# Minibinder design against an IrrE N-terminal-like domain-containing protein

Target sequence: MPMKLDQLCKEFGVELCLFDASDWHSSGFYNPITKVLGVDVNLSEQEQKQVALHELQHKNHFPYQYQLFRERCELDANRNMIHHLLKEELEIAEDHTQFNYLVFMEKYKLKTIADEAMIKEEYLNLVG

Starting binder: MTKEQRERAERSERVIRRLIEAGDTRQLRIVYHALLTQFSKGASDADIYINKKGEVVIKFIPKQ

Predicted starting complex, target first:
């Protein structure tokens, strides 16, 4: 069974803060010093999990890296989220050759060319 | 202070007082750290409330 948000927070040793991101510039935040993970209360449970996975990867990004290489850090965070979701999908699937990246993108609301490329790359990393 | 600002302050104070009276130090710590982080990133005010599910929620108000 895929991991729920509360189990994810327990596994990563973080505290969950629900915030209302209407009129705010982001749907999530994570402070690795305080270990407080913020997610938008208005998102569905699955969307909150996706935000959490993205934000938790920033524990591996020092402030100076983010300040200098923001786009790279965001792409890395997005790749980590995709990796986790894809791993769960493949653990359930009996036949990996039936994987359909378009169905995966629709299910998780991943829409960009960068998302598509990451999915294809991460699929090969997991099965190849 | 605007009517909106006053109402946010009063609502937030009621939630914080409730958490203190209940001895909910975990939730107080979470709120404190979230405020600290987000005020460093451009928040000028916050609205702290309890939603219909009984969850503590923070809405950050950006600088003008």
């Amino acid at each position: 069974m895929p991991m729920k948000l509360d189990q994810l927070c327990k596994e990563f040793g973080v505290e969950l803060c629900l915030f209302d991101a209407s009129d705010w510039h982001s749907s999530g935040f994570y402070n690795p010093i305080t270990k407080v993970l913020g997610v938008d209360v208005n998102l569905s449970e699955q969307e909150q999990k996706q935000v959490a996975l993205h934000e938790l990867q920033h524990k591996n990004h020092f402030p100076y890296q983010y300040q200098l290489f923001r786009e790279r850090c965001e792409l890395d965070a997005n790749r980590n989220m995709i990796h986790h979701l894809l791993k769960e999908e493949l653990e359930i699937a009996e036949d990996h050759t039936q994987f359909n990246y378009l169905v995966f993108m629709e299910k998780y609301k991943l829409k960009t060319i960068a998302d598509e490329a990451m999915i294809k790359e991460e699929y090969l990393n997991l099965v190849g | 202070m605007t009517k909106e600002q006053r109402e946010r302050a009063e609502r937030s104070e009621r939630v914080i007082r409730r958490l203190i009276e209940a001895g909910d130090t975990r939730q107080l710590r979470i709120v404190y750290h979230a405020l600290l982080t987000q005020f460093s990133k451009g928040a000028s005010d916050a609205d702290i409330y309890i939603n219909k599910k009984g969850e503590v929620v923070i809405k950050f108000i950006p600088k003008q």

All structures and binding outcomes here are computed predictions, not experimental measurements.

Variant 1. F60L+P62H is predicted to diminish binding sharply relative to the starting design, the first reference. Both positions lie on the binder's second strand. Leucine still meets target F19 and W24, while histidine keeps proline's contact with W24 and adds H25. The contacts do not explain the drop, though losing a broad aromatic face or proline's rigidity could matter.

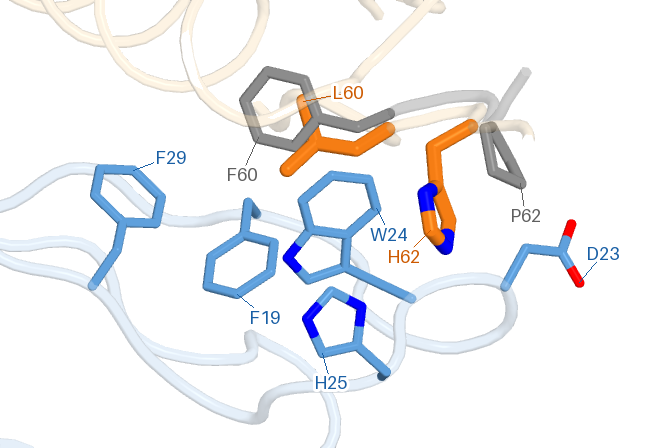
F60L+P62H near target F19, W24 and H25, with old side chains gray, new ones orange and target residues blue. Dashes in these pictures mark polar contacts in a single prediction; a bond that most other predictions lack is treated as absent in the text.

Variant 2. With V57N+F60Y, the modelled interaction gets much weaker. In the reference, these second-strand residues rest against target F19, D20, W24 and V41, but the variant has no reliable bound position. Both mutations bring polar groups to a largely hydrophobic surface, and either could be responsible.

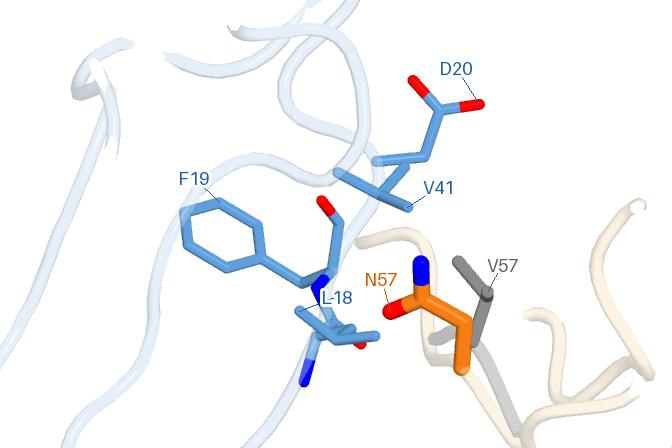
V57N, overlaid on the reference pose, beside target L18, F19, D20 and V41.

Variant 3. R26L comes out behind in the prediction. Arginine, on the binder's second helix, forms a salt bridge with target E15. Leucine still touches E15 but cannot pair with its negative charge, which probably accounts for the loss.

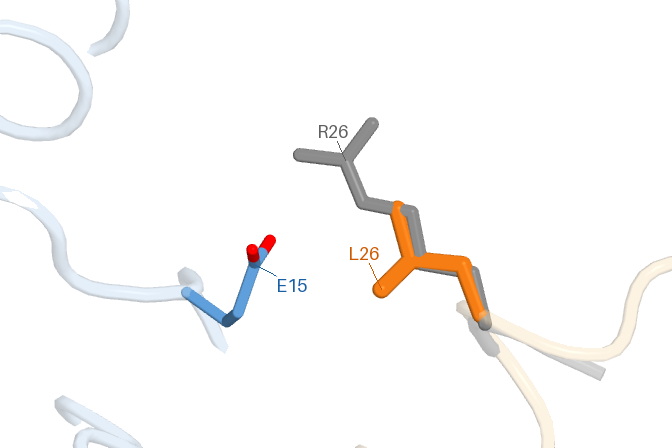
R26L next to target E15.

Variant 4. K41I leaves predicted binding about the same. The lysine, late in the second helix, only grazes target W24 and H25, and isoleucine makes no lasting contact. There seems to be little to lose here, and the reference stands.

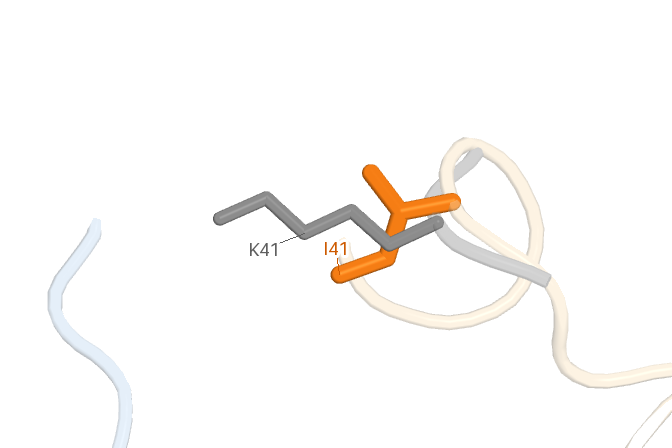
The binder's K41I site, with no target residue close enough to draw.

Variant 5. The modelled interaction gets weaker with R26A+R29E. These second-helix arginines supply the salt bridge to target E15 and a hydrogen bond to the backbone of target T34, and neither replacement keeps a steady contact. The result fits a need for positive charge at binder position 26, although the share due to R29E is unknown.

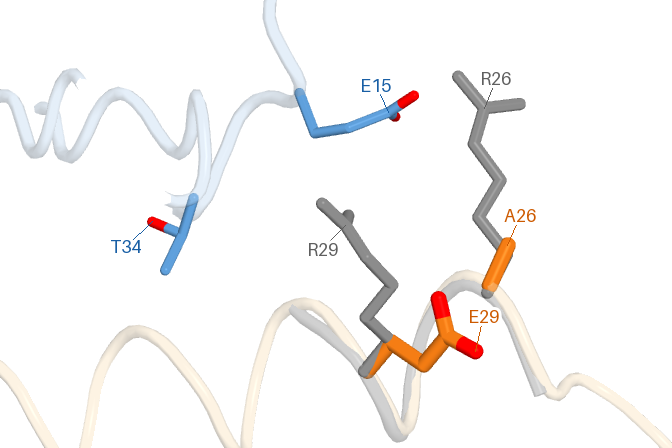
R26A+R29E with target E15 and T34.

Variant 6. G42V falls far behind in the prediction. The glycine sits in the loop after the second helix, just brushing target W24, and with valine no dependable pose emerges. The loop may need a backbone shape that glycine adopts easily, or may lack room for a branched side chain.

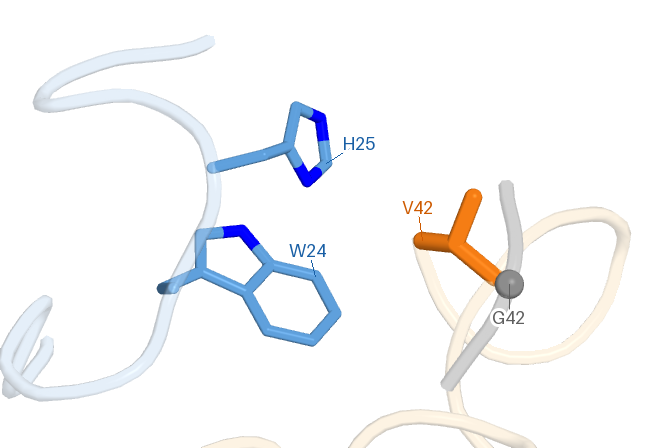
G42V near target W24 and H25.

Variant 7. T37E is predicted to boost binding. Threonine, on the second helix, already hydrogen-bonds to target N31, and the longer glutamate keeps such a bond while also lying against that residue. Binder Q38 gains a hydrogen bond to target W24, and binder H33 loses contact with target V36. A closer fit to N31 plausibly helps, and this variant becomes the reference.

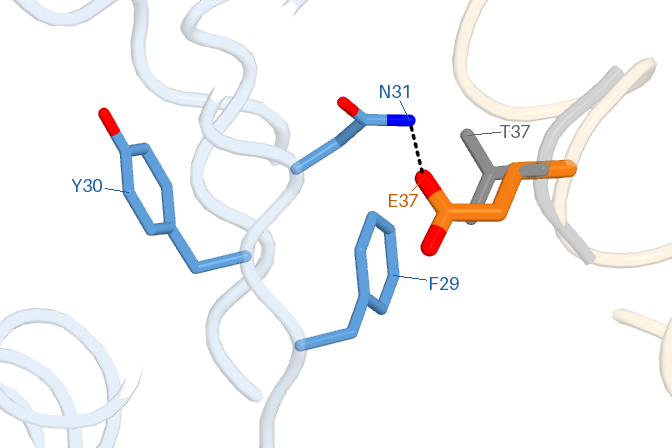
T37E beside target F29, Y30 and N31.

Variant 8. A34I+I58Y weakens the modelled interaction. On the second helix, position 34 trades target F29 for C17 and V36. On the second strand, tyrosine keeps the backbone hydrogen bonds to target L18 and D20 and adds contacts with C17 and F19. Binder K59 gains a salt bridge to D20, but binder Y49 and V57 lose touch with D20, as does binder I30 with C17. The two larger side chains may crowd the interface.

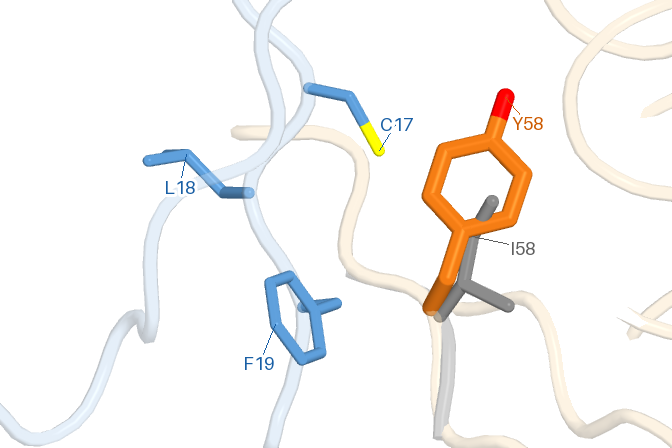
I58Y with target C17, L18 and F19.

Variant 9. I58M+I61R makes no clear difference to predicted binding and is not kept. Methionine preserves the backbone bonds and reaches target C17, while position 61, further along the strand, stays at the fringe near target W24. Binder H33 regains target V36, and binder Y49 and V57 lose target D20, so gains and losses may cancel.

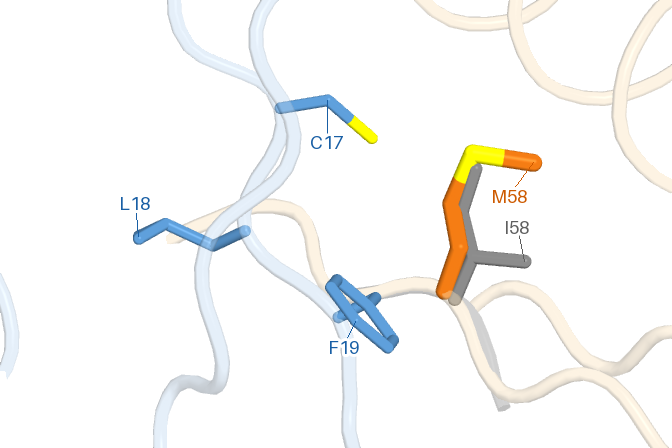
I58M beside target C17, L18 and F19.

Variant 10. E37P is predicted to diminish binding. Proline hardly reaches target N31, so glutamate's hydrogen bond and close fit disappear, along with the bond from binder Q38 to target W24. Proline also tends to distort helices, which may add to the cost.

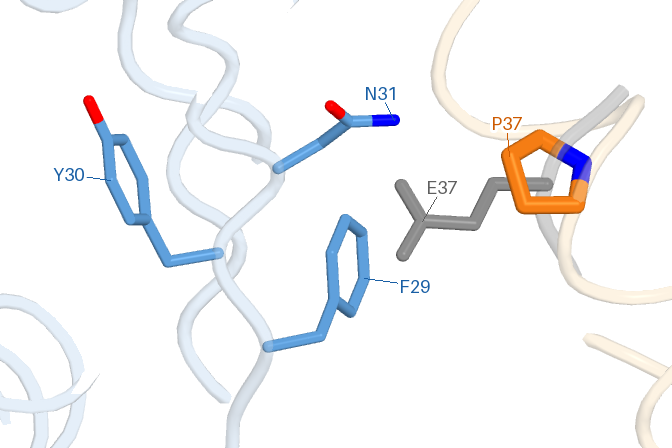
E37P near target F29, Y30 and N31.

Variant 11. I58M alone comes out level in the prediction. It again adds contact with target C17, while binder Y49 and V57 lose target D20. The bonds to target L18 and D20 run through the backbone, which may be why this hydrophobic exchange is tolerated. The reference keeps isoleucine.

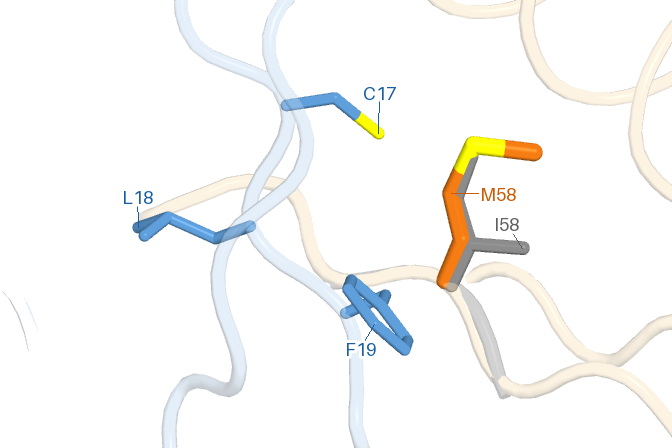
I58M with target C17, L18 and F19.

Variant 12. With H33Y+E55Q, the modelled interaction gets stronger. On the second helix, histidine touches only target T34, whereas the larger tyrosine ring covers V36 too. On the second strand, glutamine lies against target L18 as glutamate did, but removes a negative charge facing an acidic stretch of the target. Either change could help, and both pass into the new reference.

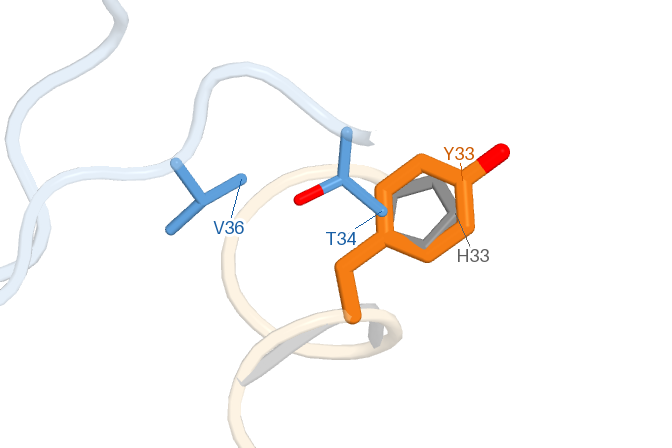
H33Y beside target T34 and V36.

Variant 13. Predicted binding holds steady with T2S+K41Q. Position 2, at the binder's N-terminus, has no persistent target contact with either residue, and glutamine skims target W24 and H25 much as lysine does. Binder F60 picks up target F29 without evident benefit, and neither mutation is retained.

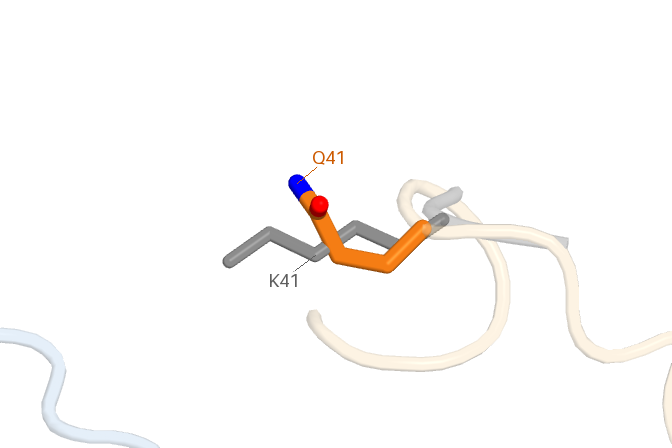
The binder's K41Q site, with no target residue near enough to show.

Variant 14. I30W is predicted to diminish binding greatly. Isoleucine, on the second helix, fits against target E15 and C17, while tryptophan keeps only E15. Its bulky rings are probably too large for the space between the helix and this target strand.

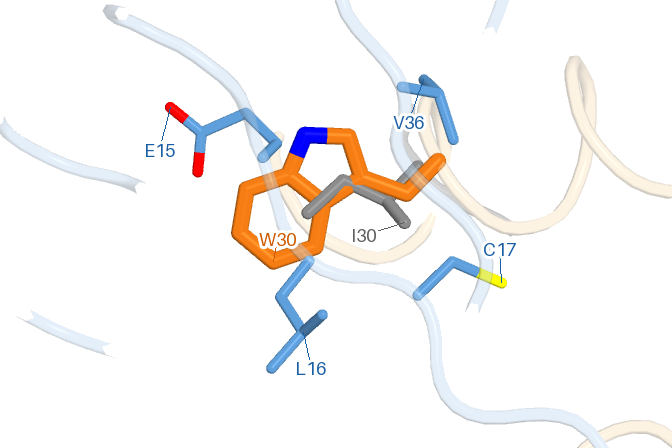
I30W with target E15, L16, C17 and V36.

Variant 15. E10K+V56I leaves the modelled interaction essentially unchanged. Position 10, on the binder's first helix, makes no stable target contact with either charge. Position 56, on the second strand, only grazes target L18 as valine or isoleucine. Both appear peripheral, and the reference stays.

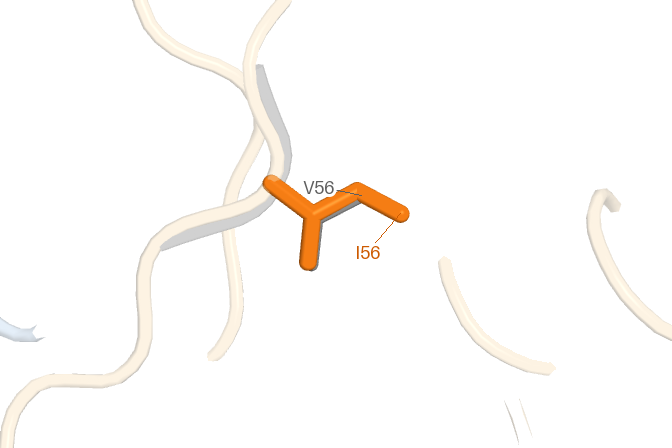
The binder's V56I site, with no target residue within drawing range.

Variant 16. R29Q+I58V comes out behind in the prediction. Binder R29 has no steady target contact in this reference, nor does glutamine, and valine preserves the backbone bonds to target L18 and D20. The contacts leave the decline unexplained, though a lost positive charge or a smaller hydrophobic side chain could contribute.

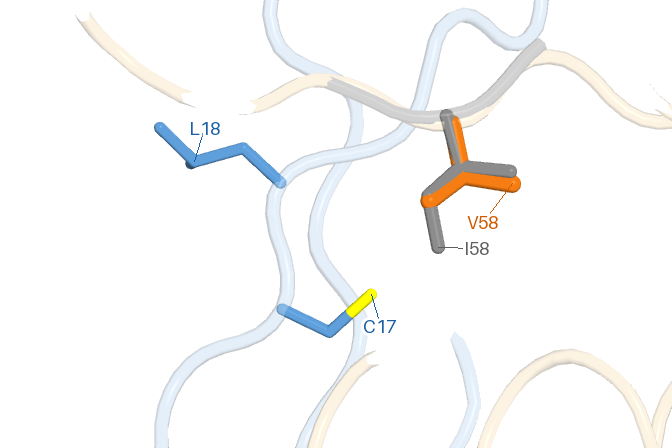
I58V next to target C17 and L18.

Variant 17. Q38G has little effect on predicted binding. Glutamine, on the second helix, hydrogen-bonds to target W24 and rests on W24 and F29, whereas glycine scarcely reaches W24. Binder A34 also loses F29, but binder E37 and F60 now touch it, and binder R29 recovers its bond to target T34. These shifts may compensate, and Q38 stays in the reference.

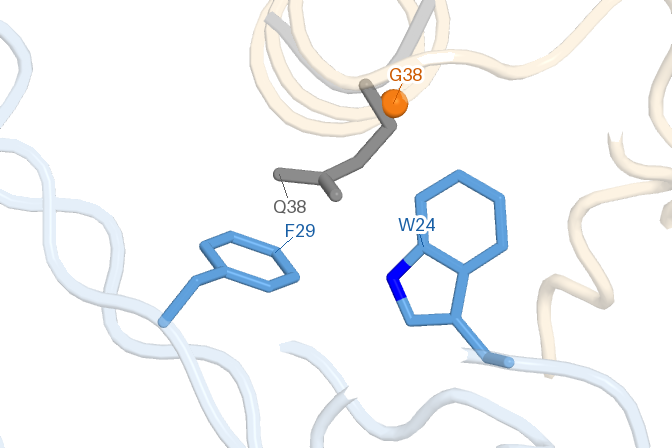
Q38G beside target W24 and F29.

Variant 18. K41Q on its own neither boosts nor diminishes predicted binding, and is not carried forward. Both side chains make only glancing contact with target W24 and H25. Together with K41I, this suggests that the lysine's charge matters little.

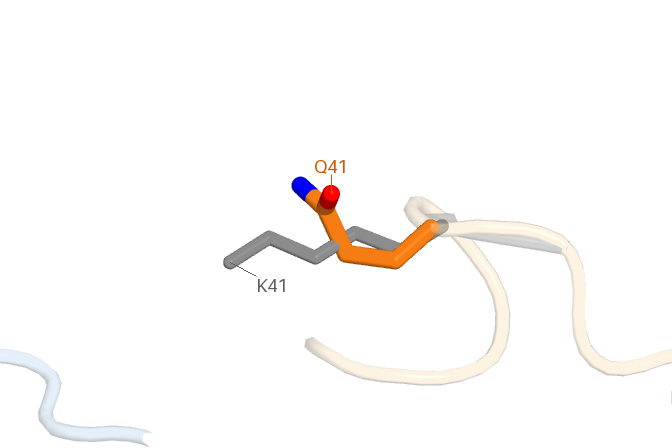
The K41Q site on the binder, with no target residue close enough to appear.

Variant 19. Q38T makes the modelled interaction weaker. Like glycine, threonine gives up the hydrogen bond to target W24 and the contact with F29, which binder E37 and F60 take over from A34. Since glycine is tolerated, those losses alone cannot explain the result. Threonine's branch close to the backbone may fit poorly here.

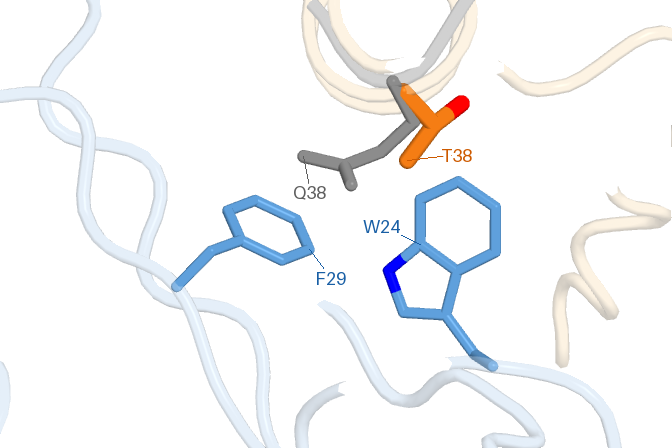
Q38T beside target W24 and F29.

The best design overall is variant 12, which carries H33Y+T37E+E55Q and comes out ahead of the starting binder, with a confidently predicted interface.

Final binder: MTKEQRERAERSERVIRRLIEAGDTRQLRIVYYALLEQFSKGASDADIYINKKGQVVIKFIPKQ

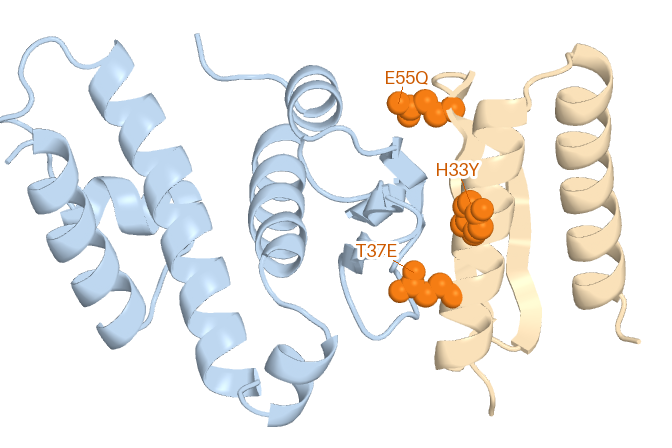
The final complex, with the target pale blue, the binder pale orange and side chains that differ from the start as orange spheres.

The predictions favor a binder that meets this target with a strand and a helix. The strand pairs with target L18 and D20 through the backbone of position 58, where isoleucine and methionine serve about equally. Hydrophobic V57, F60 and P62 cover target F19, V41 and W24, while binder K59 forms a salt bridge with target D23 and binder Y49 hydrogen-bonds to target D20. Both variants that replace F60 fare much worse in the prediction, though each includes a second mutation.

On the helix, the predictions favor positively charged R26 opposite target E15, a moderately sized hydrophobic residue at 30 against target C17, and glutamate at 37 to engage target N31. Tyrosine at 33, over target T34 and V36, and glutamine at 55, beside target L18, are favored as a pair. Position 38 accepts glutamine or glycine, loop position 42 is best left as glycine, and positions 2, 10, 41, 56 and 61 tolerate the mutations tried.

The changes to avoid for predicted binding are loss of the charge at 26, tryptophan at 30, proline at 37, threonine at 38 and valine at 42, along with the pairs A34I+I58Y and R29Q+I58V.